Engineer: A strand-borne phenylalanine, with helical phenylalanines nearby, marks the site on this bacterial plasmid stabilization protein.

The target is MQIYFTENFKKKFNKLPGKIQDKFEKRLDMFIKTPSHPFLKVHPLRGNLIGYRAFSVTGDYRVVYKLIDKNSAKFISIGTHAQVYE

The starting antibody Fv is VH: QVQLVQSGAEVKKPGSSVKVSCKASGGTYDRYIDGWVRQAPGQGLEWVGSVLPDSGTANYARKFQGRVTITADKSSNIAYMELTSLRFEDTAVYYCARANLALGSGTYEISYYYFDVWGQGTTVTVSS VL: QSALTQPPSASGSPGQSVTISCTGTYNNGREIKSVSWYQQHAGKVPKLMIFEDNKRPSGVPDRFSGSKSGNTASLTVSGLQAEDEADYYCSSSTFLSTLFVFGGGTKLTVL

A model of the two together, with the target as the first chain:
């Protein structure tokens, strides 16, 4: 699985608390090996984010992404539930 | 095997600019980062900045922000570092270095990186 | 934003082992990751000795080893030889950027 990051994702990631950045790295490794892993709690999004998916980093933190093809994904945003869905 | 060859020594006056080049030859990395590291006389290694040639995205050490521009031309395999508003304290040897992103355990441009190939260094002397 | 602290000097006799520490914290509380070590002889260009905490590039002797625990990385040189006398720098980069930092360096003297 190849992962692409938008500039928006990189900007938001670099403002996160360091412990959340570390947790994201662990969840990224999990996603690359097993995109459907139960701990990720992957789900499709609705409304103005239709066509996107999200996975859980920790508690309130989410990653919003879109599948480009069967072997690649584009990560769009990261943050708390309120931050990524607004 | 990749080799990095840098442009020759420079003597510059305070307030002027210098542009150092670094040409790679003898092999290809598919994905890589070009970095610039300096060493003032008797001092340690100091990272100046790095560029990802595929996108042109560059990052710089805070102390050089606004004075340094690092670029790379993937087609010619040449990287450049330009440092402006030169000061006496900028007197140093400037190394280019390259990181092979295919050797890391990450998935590409998001990997931690390390410089596995180094140029011979370019001495920049700032004097009146 | 990050600082990597190394002892300014270290020493040992031929055949002994010497360990050089590298301790760092990021302002945001993030753990240092993927530490690399560089050797520099006087007047020479730096050489990569260890990457990804404990891996050796081809051609680096196995008497050079690296480890990391929490915010402290270590370079161990066993079976110390005269040619190991050099400056040693730890380094780390930041995830999802090209940001990079060196430690202050350690001068290793072989007695």
């Amino acid at each position: 699985m190849q992962i692409y990051f938008t500039e928006n994702f990189k900007k938001k990631f670099n403002k996160l608390p360091g412990k959340i950045q570390d947790k994201f790295e662990k969840r990224l490794d999990m996603f690359i090996k097993t995109p459907s892993h139960p701990f990720l709690k992957v789900h499709p999004l609705r409304g103005n984010l239709i066509g996107y998916r999200a996975f859980s980093v920790t508690g309130d933190y989410r990653v919003v992404y879109k599948l480009i093809d069967k072997n690649s994904a584009k990560f769009i945003s990261i943050g708390t539930h309120a931050q990524v869905y607004e | 095997q990749v080799q990095l060859v840098q442009s020759g020594a420079e003597v510059k006056k305070p307030g002027s600019s210098v542009k150092v080049s670094c040409k790679a030859s003898g092999g290809t990395y598919d994905r890589y980062i070009d970095g610039w590291v300096r060493q003032a006389p008797g001092q340690g290694l100091e990272w100046v900045g790095s560029v990802l040639p595929d996108s042109g995205t560059a990052n710089y050490a805070r102390k050089f922000q606004g004075r340094v521009t690092i670029t790379a031309d993937k087609s010619s395999n040449i990287a450049y570092m330009e440092l402006t508003s030169l000061r006496f304290e900028d007197t140093a040897v400037y190394y280019c270095a390259r990181a092979n992103l295919a050797l890391g355990s990450g998935t590409y441009e998001i990997s931690y990186y390390y410089f596995d190939v180094w140029g011979q260094g370019t001495t920049v002397t700032v004097s009146s | 934003q990050s600082a990597l602290t190394q002892p300014p000097s270290a020493s040992g006799s031929p055949g002994q082992s010497v360990t050089i520490s590298c301790t760092g914290t990021y302002n945001n509380g993030r753990e240092i990751k993927s530490v690399s070590w560089y050797q520099q002889h006087a007047g020479k260009v730096p050489k990569l000795m260890i990457f990804e905490d404990n891996k050796r590039p081809s051609g680096v002797p196995d008497r050079f080893s690296g480890s990391k625990s929490g915010n402290t990385a270590s370079l161990t040189v066993s079976g110390l030889q005269a040619e190991d006398e050099a400056d040693y720098y730890c380094s780390s980069s930041t995830f999802l950027s090209t940001l990079f930092v060196f430690g202050g360096g350690t001068k290793l003297t072989v007695l």

What holds them together?

Analyst: All structures here are predicted, and outcomes are computed from them, not measured. Numbering runs sequentially along each chain; H: and L: mark heavy and light chains, and unprefixed residues are the target's. In CDR-L3, L:F95 and L:L96 cover a hydrophobic patch around F13. In CDR-L1, L:R30 and L:K33 form salt bridges with D22 and E25. CDR-H3 reaches F5, E25 and L28.

Engineer: With that as the reference, what does H:T107I/H:E109D do?

Analyst: The modelled interface improves, and this becomes the reference. In CDR-H3, isoleucine packs against F5 and L28, where threonine had no steady contact. Aspartate rests on F5 and forms a salt bridge with K10, both of which glutamate only grazed. H:G106 and H:Y108 gain backbone hydrogen bonds to I3, although H:I110 loses F5. Either substitution could be responsible.

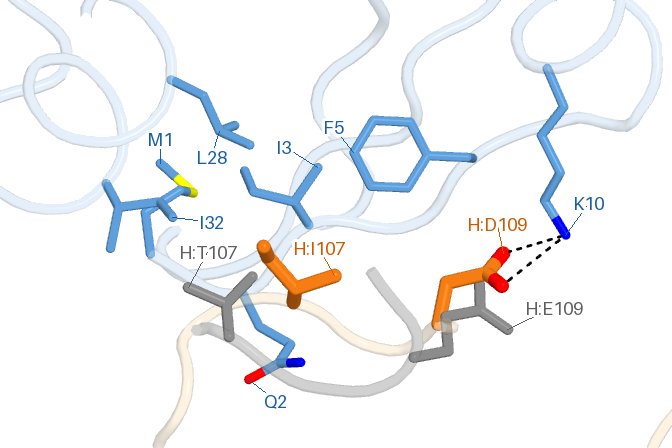
H:T107I/H:E109D near F5, K10 and L28, with old side chains gray, new ones orange and target residues blue. Throughout, dashed lines are the polar contacts of just the one model drawn; some don't hold up in repeat predictions, and the text doesn't count them.

Engineer: What about H:I107M/L:R30I?

Analyst: It is a far poorer predicted binder, with no reliable placement. Isoleucine cannot reproduce L:R30's salt bridges to D22 and E25, and flexible methionine may fit F5 and L28 less snugly.

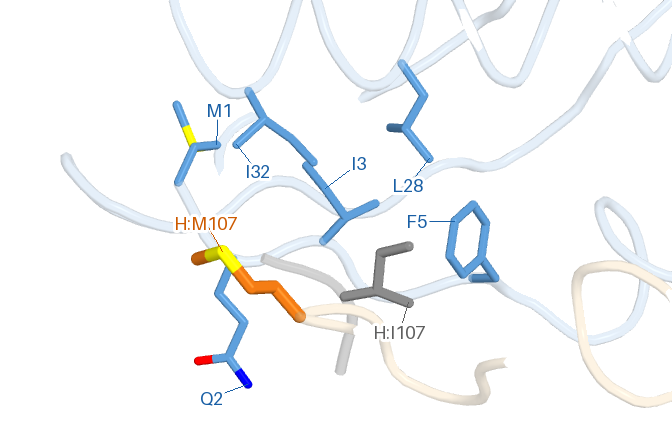
H:I107M near F5, L28 and I32.

Engineer: And H:S105Y/L:F95W?

Analyst: The modelled interface deteriorates sharply, and the pose is uncertain. H:S105 only brushed I32, whereas L:F95 lay against F13, F24, E25 and L28. Both replacements are bulkier and may crowd the site.

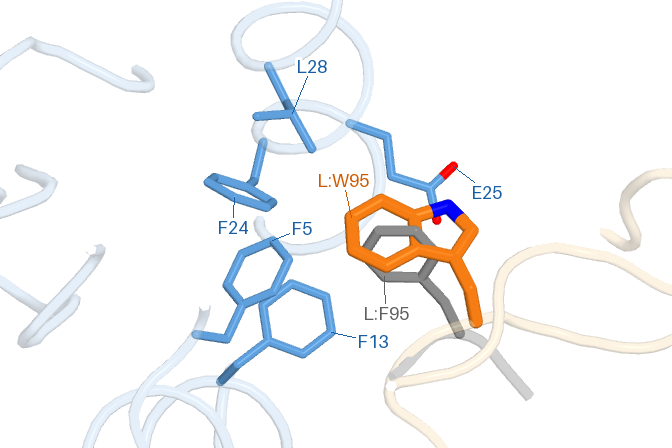
L:F95W near F13, F24 and L28.

Engineer: How does H:S105T/L:F95L fare?

Analyst: It is a much poorer predicted binder, without a dependable pose. Leucine stays hydrophobic but lacks the flat ring that met F13 and F24, though threonine may also contribute.

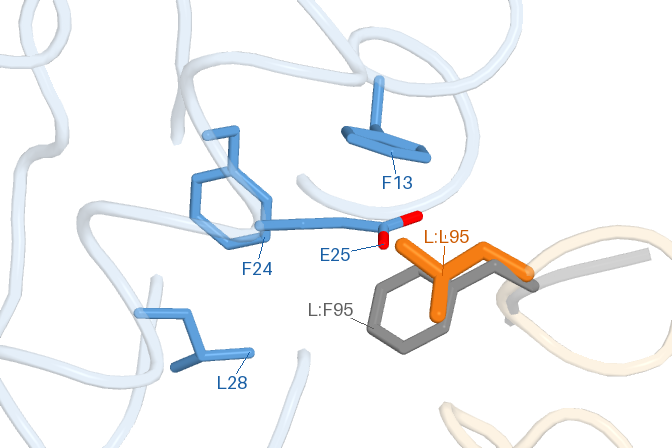
L:F95L near F13, F24 and L28.

Engineer: What happens with H:G106E/H:I107D/L:L96F?

Analyst: The modelled interface deteriorates, and no convincing pose emerges. Aspartate puts charge where isoleucine met hydrophobic F5 and L28. Glutamate may disturb the backbone bond to I3, and phenylalanine may overfill leucine's space against F5, F9 and F13.

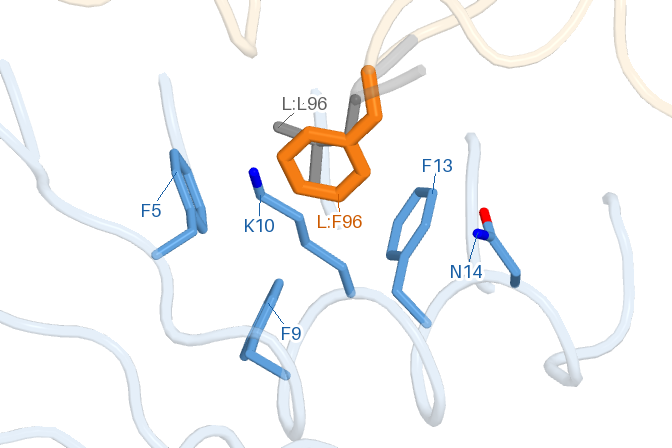
L:L96F near F5, F9 and F13.

Engineer: And H:Y108L/L:N28E?

Analyst: That is a poorer predicted binder. Leucine preserves tyrosine's contacts with Q2, I3 and Y4, but glutamate loses L:N28's hydrogen bond to Q21. That loss is a plausible cause, though not isolated.

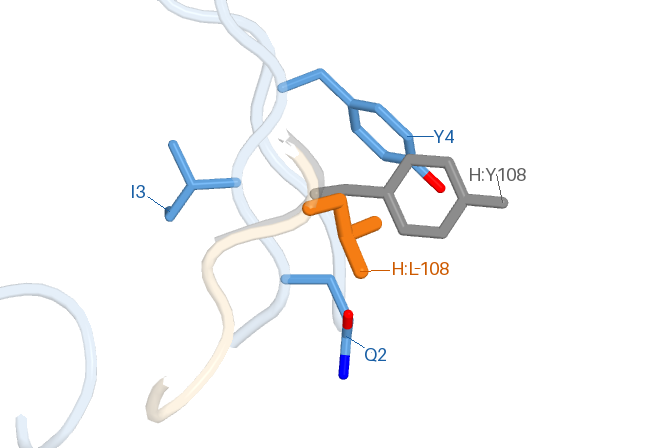
H:Y108L beside Q2, I3 and Y4.

Engineer: What of H:Y108R/H:Y112D/L:F95Y?

Analyst: The modelled interface deteriorates greatly, leaving no trustworthy pose. H:Y112 hydrogen-bonded to E25, which aspartate would probably repel. Arginine replaces the ring against Q2 and Y4, and tyrosine brings a hydroxyl to the hydrophobic patch.

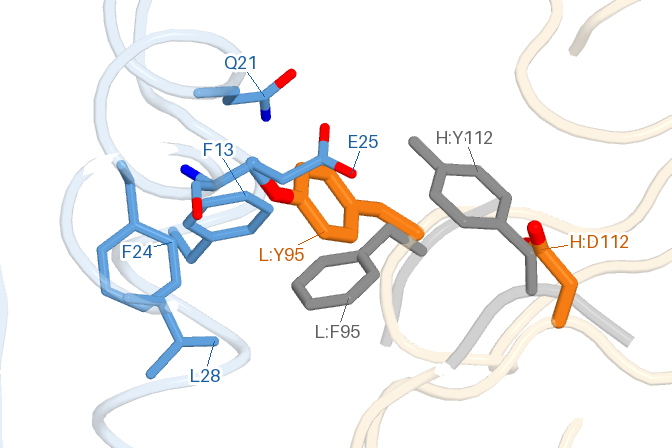
L:F95Y/H:Y112D near F13, E25 and L28.

Engineer: How about L:N28L/L:F95R?

Analyst: It is a far poorer predicted binder, and its placement is unresolved. Leucine's side chain cannot hydrogen-bond to Q21, while arginine would bring charge among F13, F24 and L28.

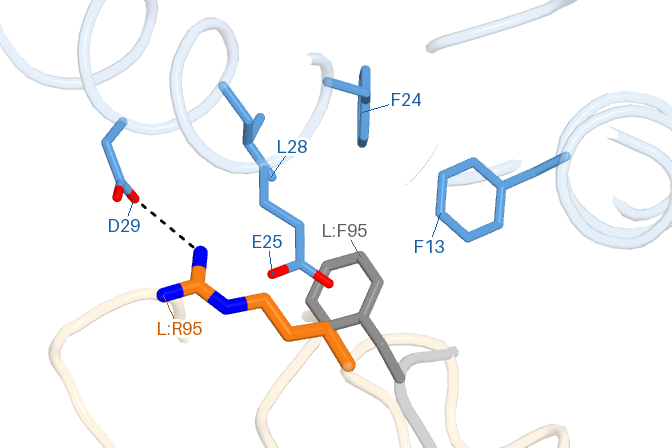
L:F95R near F13, F24 and L28.

Engineer: And L:N28S/L:F95H/L:L96V?

Analyst: The modelled interface deteriorates severely, with no clear pose. Serine may fall short of Q21, while polar histidine and smaller valine probably cover the target's phenylalanines less well.

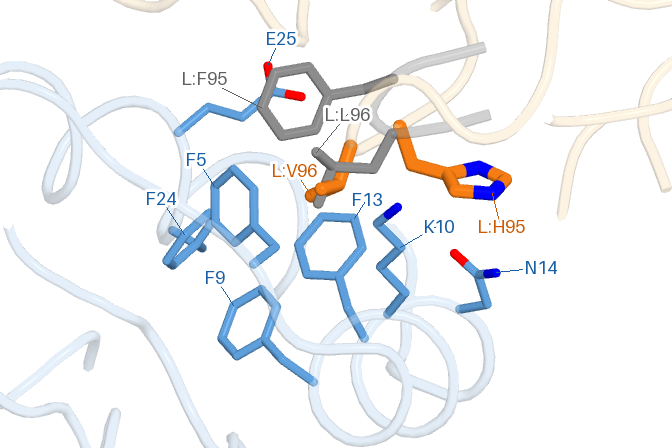
L:F95H/L:L96V near F5, F9, F13 and F24.

Engineer: What does H:Y108H/H:S111T give?

Analyst: A far better predicted binder, which becomes the reference. Histidine keeps tyrosine's contacts, adds a hydrogen bond to Q2 and packs against I3; its compact, polar ring seems suited to this strand. H:I107 also reaches I32. Position H:111 makes no steady contact before or after, but threonine could help shape the loop.

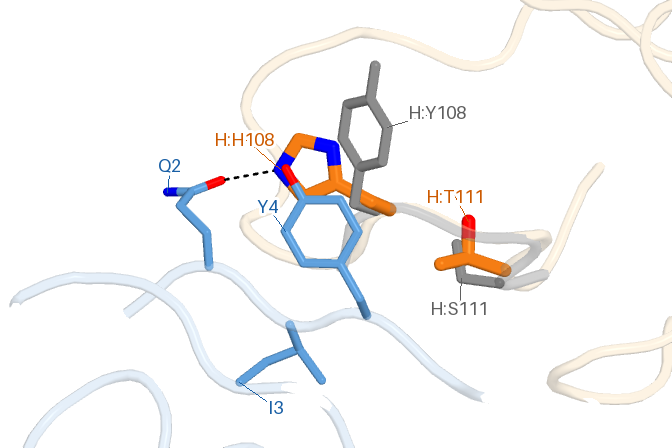
H:Y108H/H:S111T with Q2, I3 and Y4.

Engineer: What about H:G106Y/L:K33H/L:F95T?

Analyst: The modelled interface deteriorates heavily, and the pose is unreliable. Mostly neutral histidine is unlikely to keep L:K33's salt bridge with D22. Threonine offers F13 and L28 little surface, and tyrosine may disturb the backbone bond to I3.

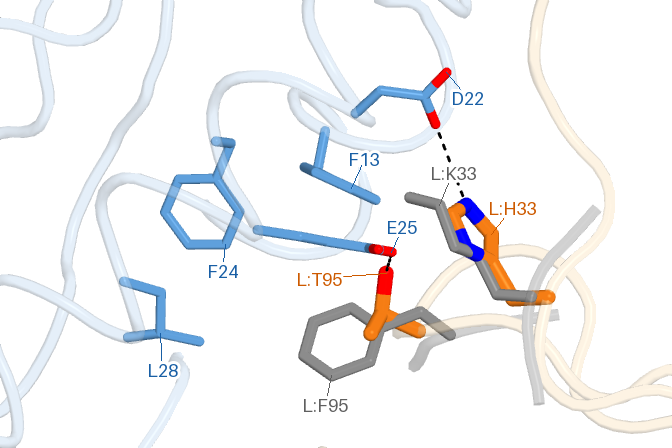
L:K33H/L:F95T near F13, D22 and L28.

Engineer: And H:D109T/L:F95Y?

Analyst: It is a much poorer predicted binder, and the pose shifts. Threonine loses F5 and the K10 salt bridge. Tyrosine meets F5 instead of F13, E25 and L28, perhaps because its hydroxyl fits poorly there. The H:G106 bond to I3 and H:H108 bond to Q2 also disappear.

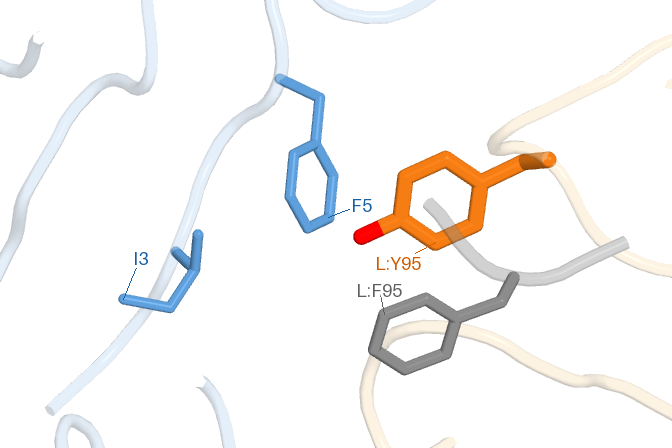
L:F95Y near I3 and F5, with the old binder laid onto the new pose.

Engineer: How does H:A99N/H:I107T/H:H108G do?

Analyst: The modelled interface deteriorates markedly. Threonine gives up L28 and I32, and glycine only skims the strand that histidine gripped. H:D109 takes up backbone bonds to I3 and F5 but loses its K10 salt bridge. Position H:99 still has no steady contact, so lost packing at the other two seems the likelier cause.

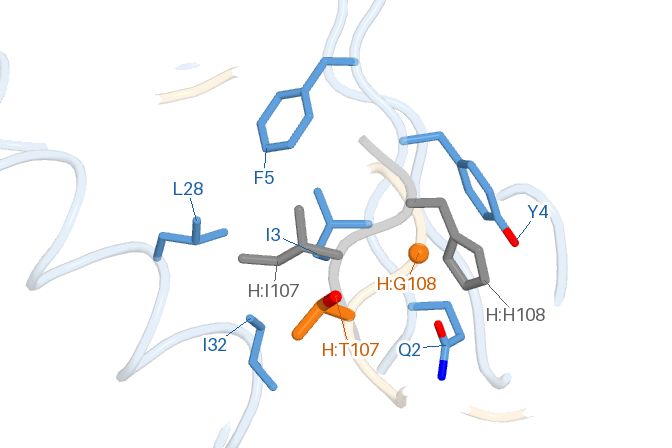
H:I107T/H:H108G near Q2, Y4, L28 and I32.

Engineer: What about H:H108Y/L:L96V?

Analyst: That is a far poorer predicted binder. Tyrosine keeps the hydrogen bonds to Q2 and I3 but stops packing on I3; valine trades F9 for K10. These modest changes don't fully explain so large a drop.

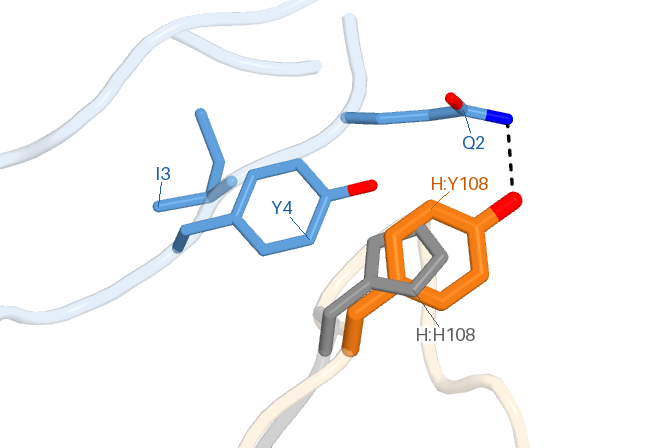
H:H108Y beside Q2, I3 and Y4.

Engineer: And H:G106H/H:I107N/L:R30N?

Analyst: The modelled interface deteriorates steeply, with no credible pose. Asparagine lacks both L:R30's charge for D22 and E25 and H:I107's hydrophobic surface for L28 and I32. Histidine's effect at the strand cannot be separated out.

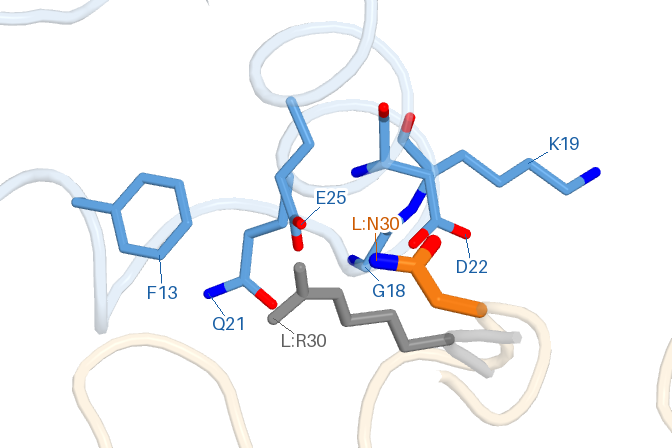
L:R30N near Q21, D22 and E25, with the variant laid onto the earlier design's pose.

Engineer: What does H:G106R/L:T94I/L:L99A do?

Analyst: It is a better predicted binder and becomes the reference. Arginine keeps glycine's backbone bond to I3 and adds packing against I32, plausibly through its long aliphatic stem. L:L96 gains K10, while H:I107 loses L28. Neither light-chain position makes steady contact before or after, though indirect effects remain possible.

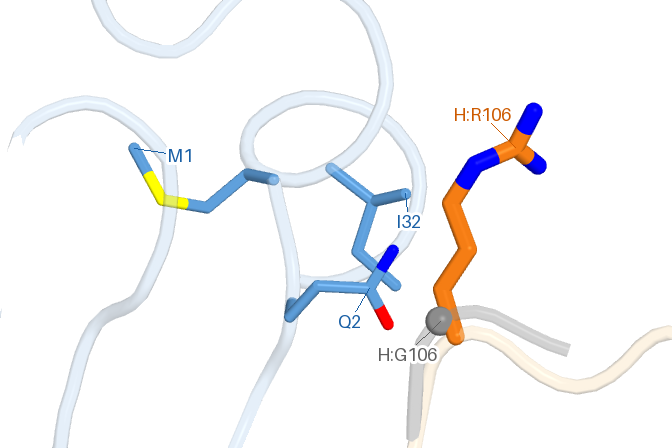
H:G106R near M1, Q2 and I32.

Engineer: Which design is best overall?

Analyst: That one, a far better predicted binder than the start, with a confidently modelled interface. It carries H:G106R/H:T107I/H:Y108H/H:E109D/H:S111T/L:T94I/L:L99A.

Its sequence is VH: QVQLVQSGAEVKKPGSSVKVSCKASGGTYDRYIDGWVRQAPGQGLEWVGSVLPDSGTANYARKFQGRVTITADKSSNIAYMELTSLRFEDTAVYYCARANLALGSRIHDITYYYFDVWGQGTTVTVSS VL: QSALTQPPSASGSPGQSVTISCTGTYNNGREIKSVSWYQQHAGKVPKLMIFEDNKRPSGVPDRFSGSKSGNTASLTVSGLQAEDEADYYCSSSIFLSTAFVFGGGTKLTVL

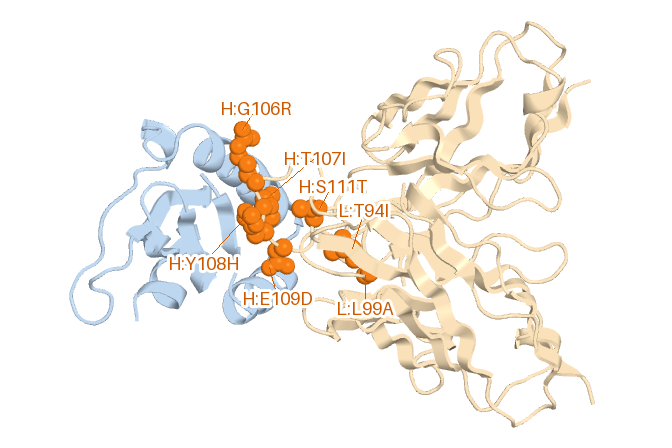
The final complex, target pale blue and binder pale orange, with side chains differing from the start as orange spheres.

Engineer: So what does this target want?

Analyst: Substitutions came in groups, so individual preferences are inferences. Along the strand, the predictions favor backbone bonds to I3 from H:R106 and H:H108, with histidine also bonding to Q2. They favor hydrophobic H:I107 against F5 and I32, and acidic H:D109 beside K10.

Across the helices, they favor L:F95's plain aromatic ring and L:L96's leucine around F13; every design replacing either fares worse. Positive L:R30 and L:K33 suit the acidic stretch around D22, while L:N28 and H:Y112 supply hydrogen bonds to Q21 and E25. They disfavor polar side chains on the hydrophobic patches, acid facing E25, and removing the salt bridges.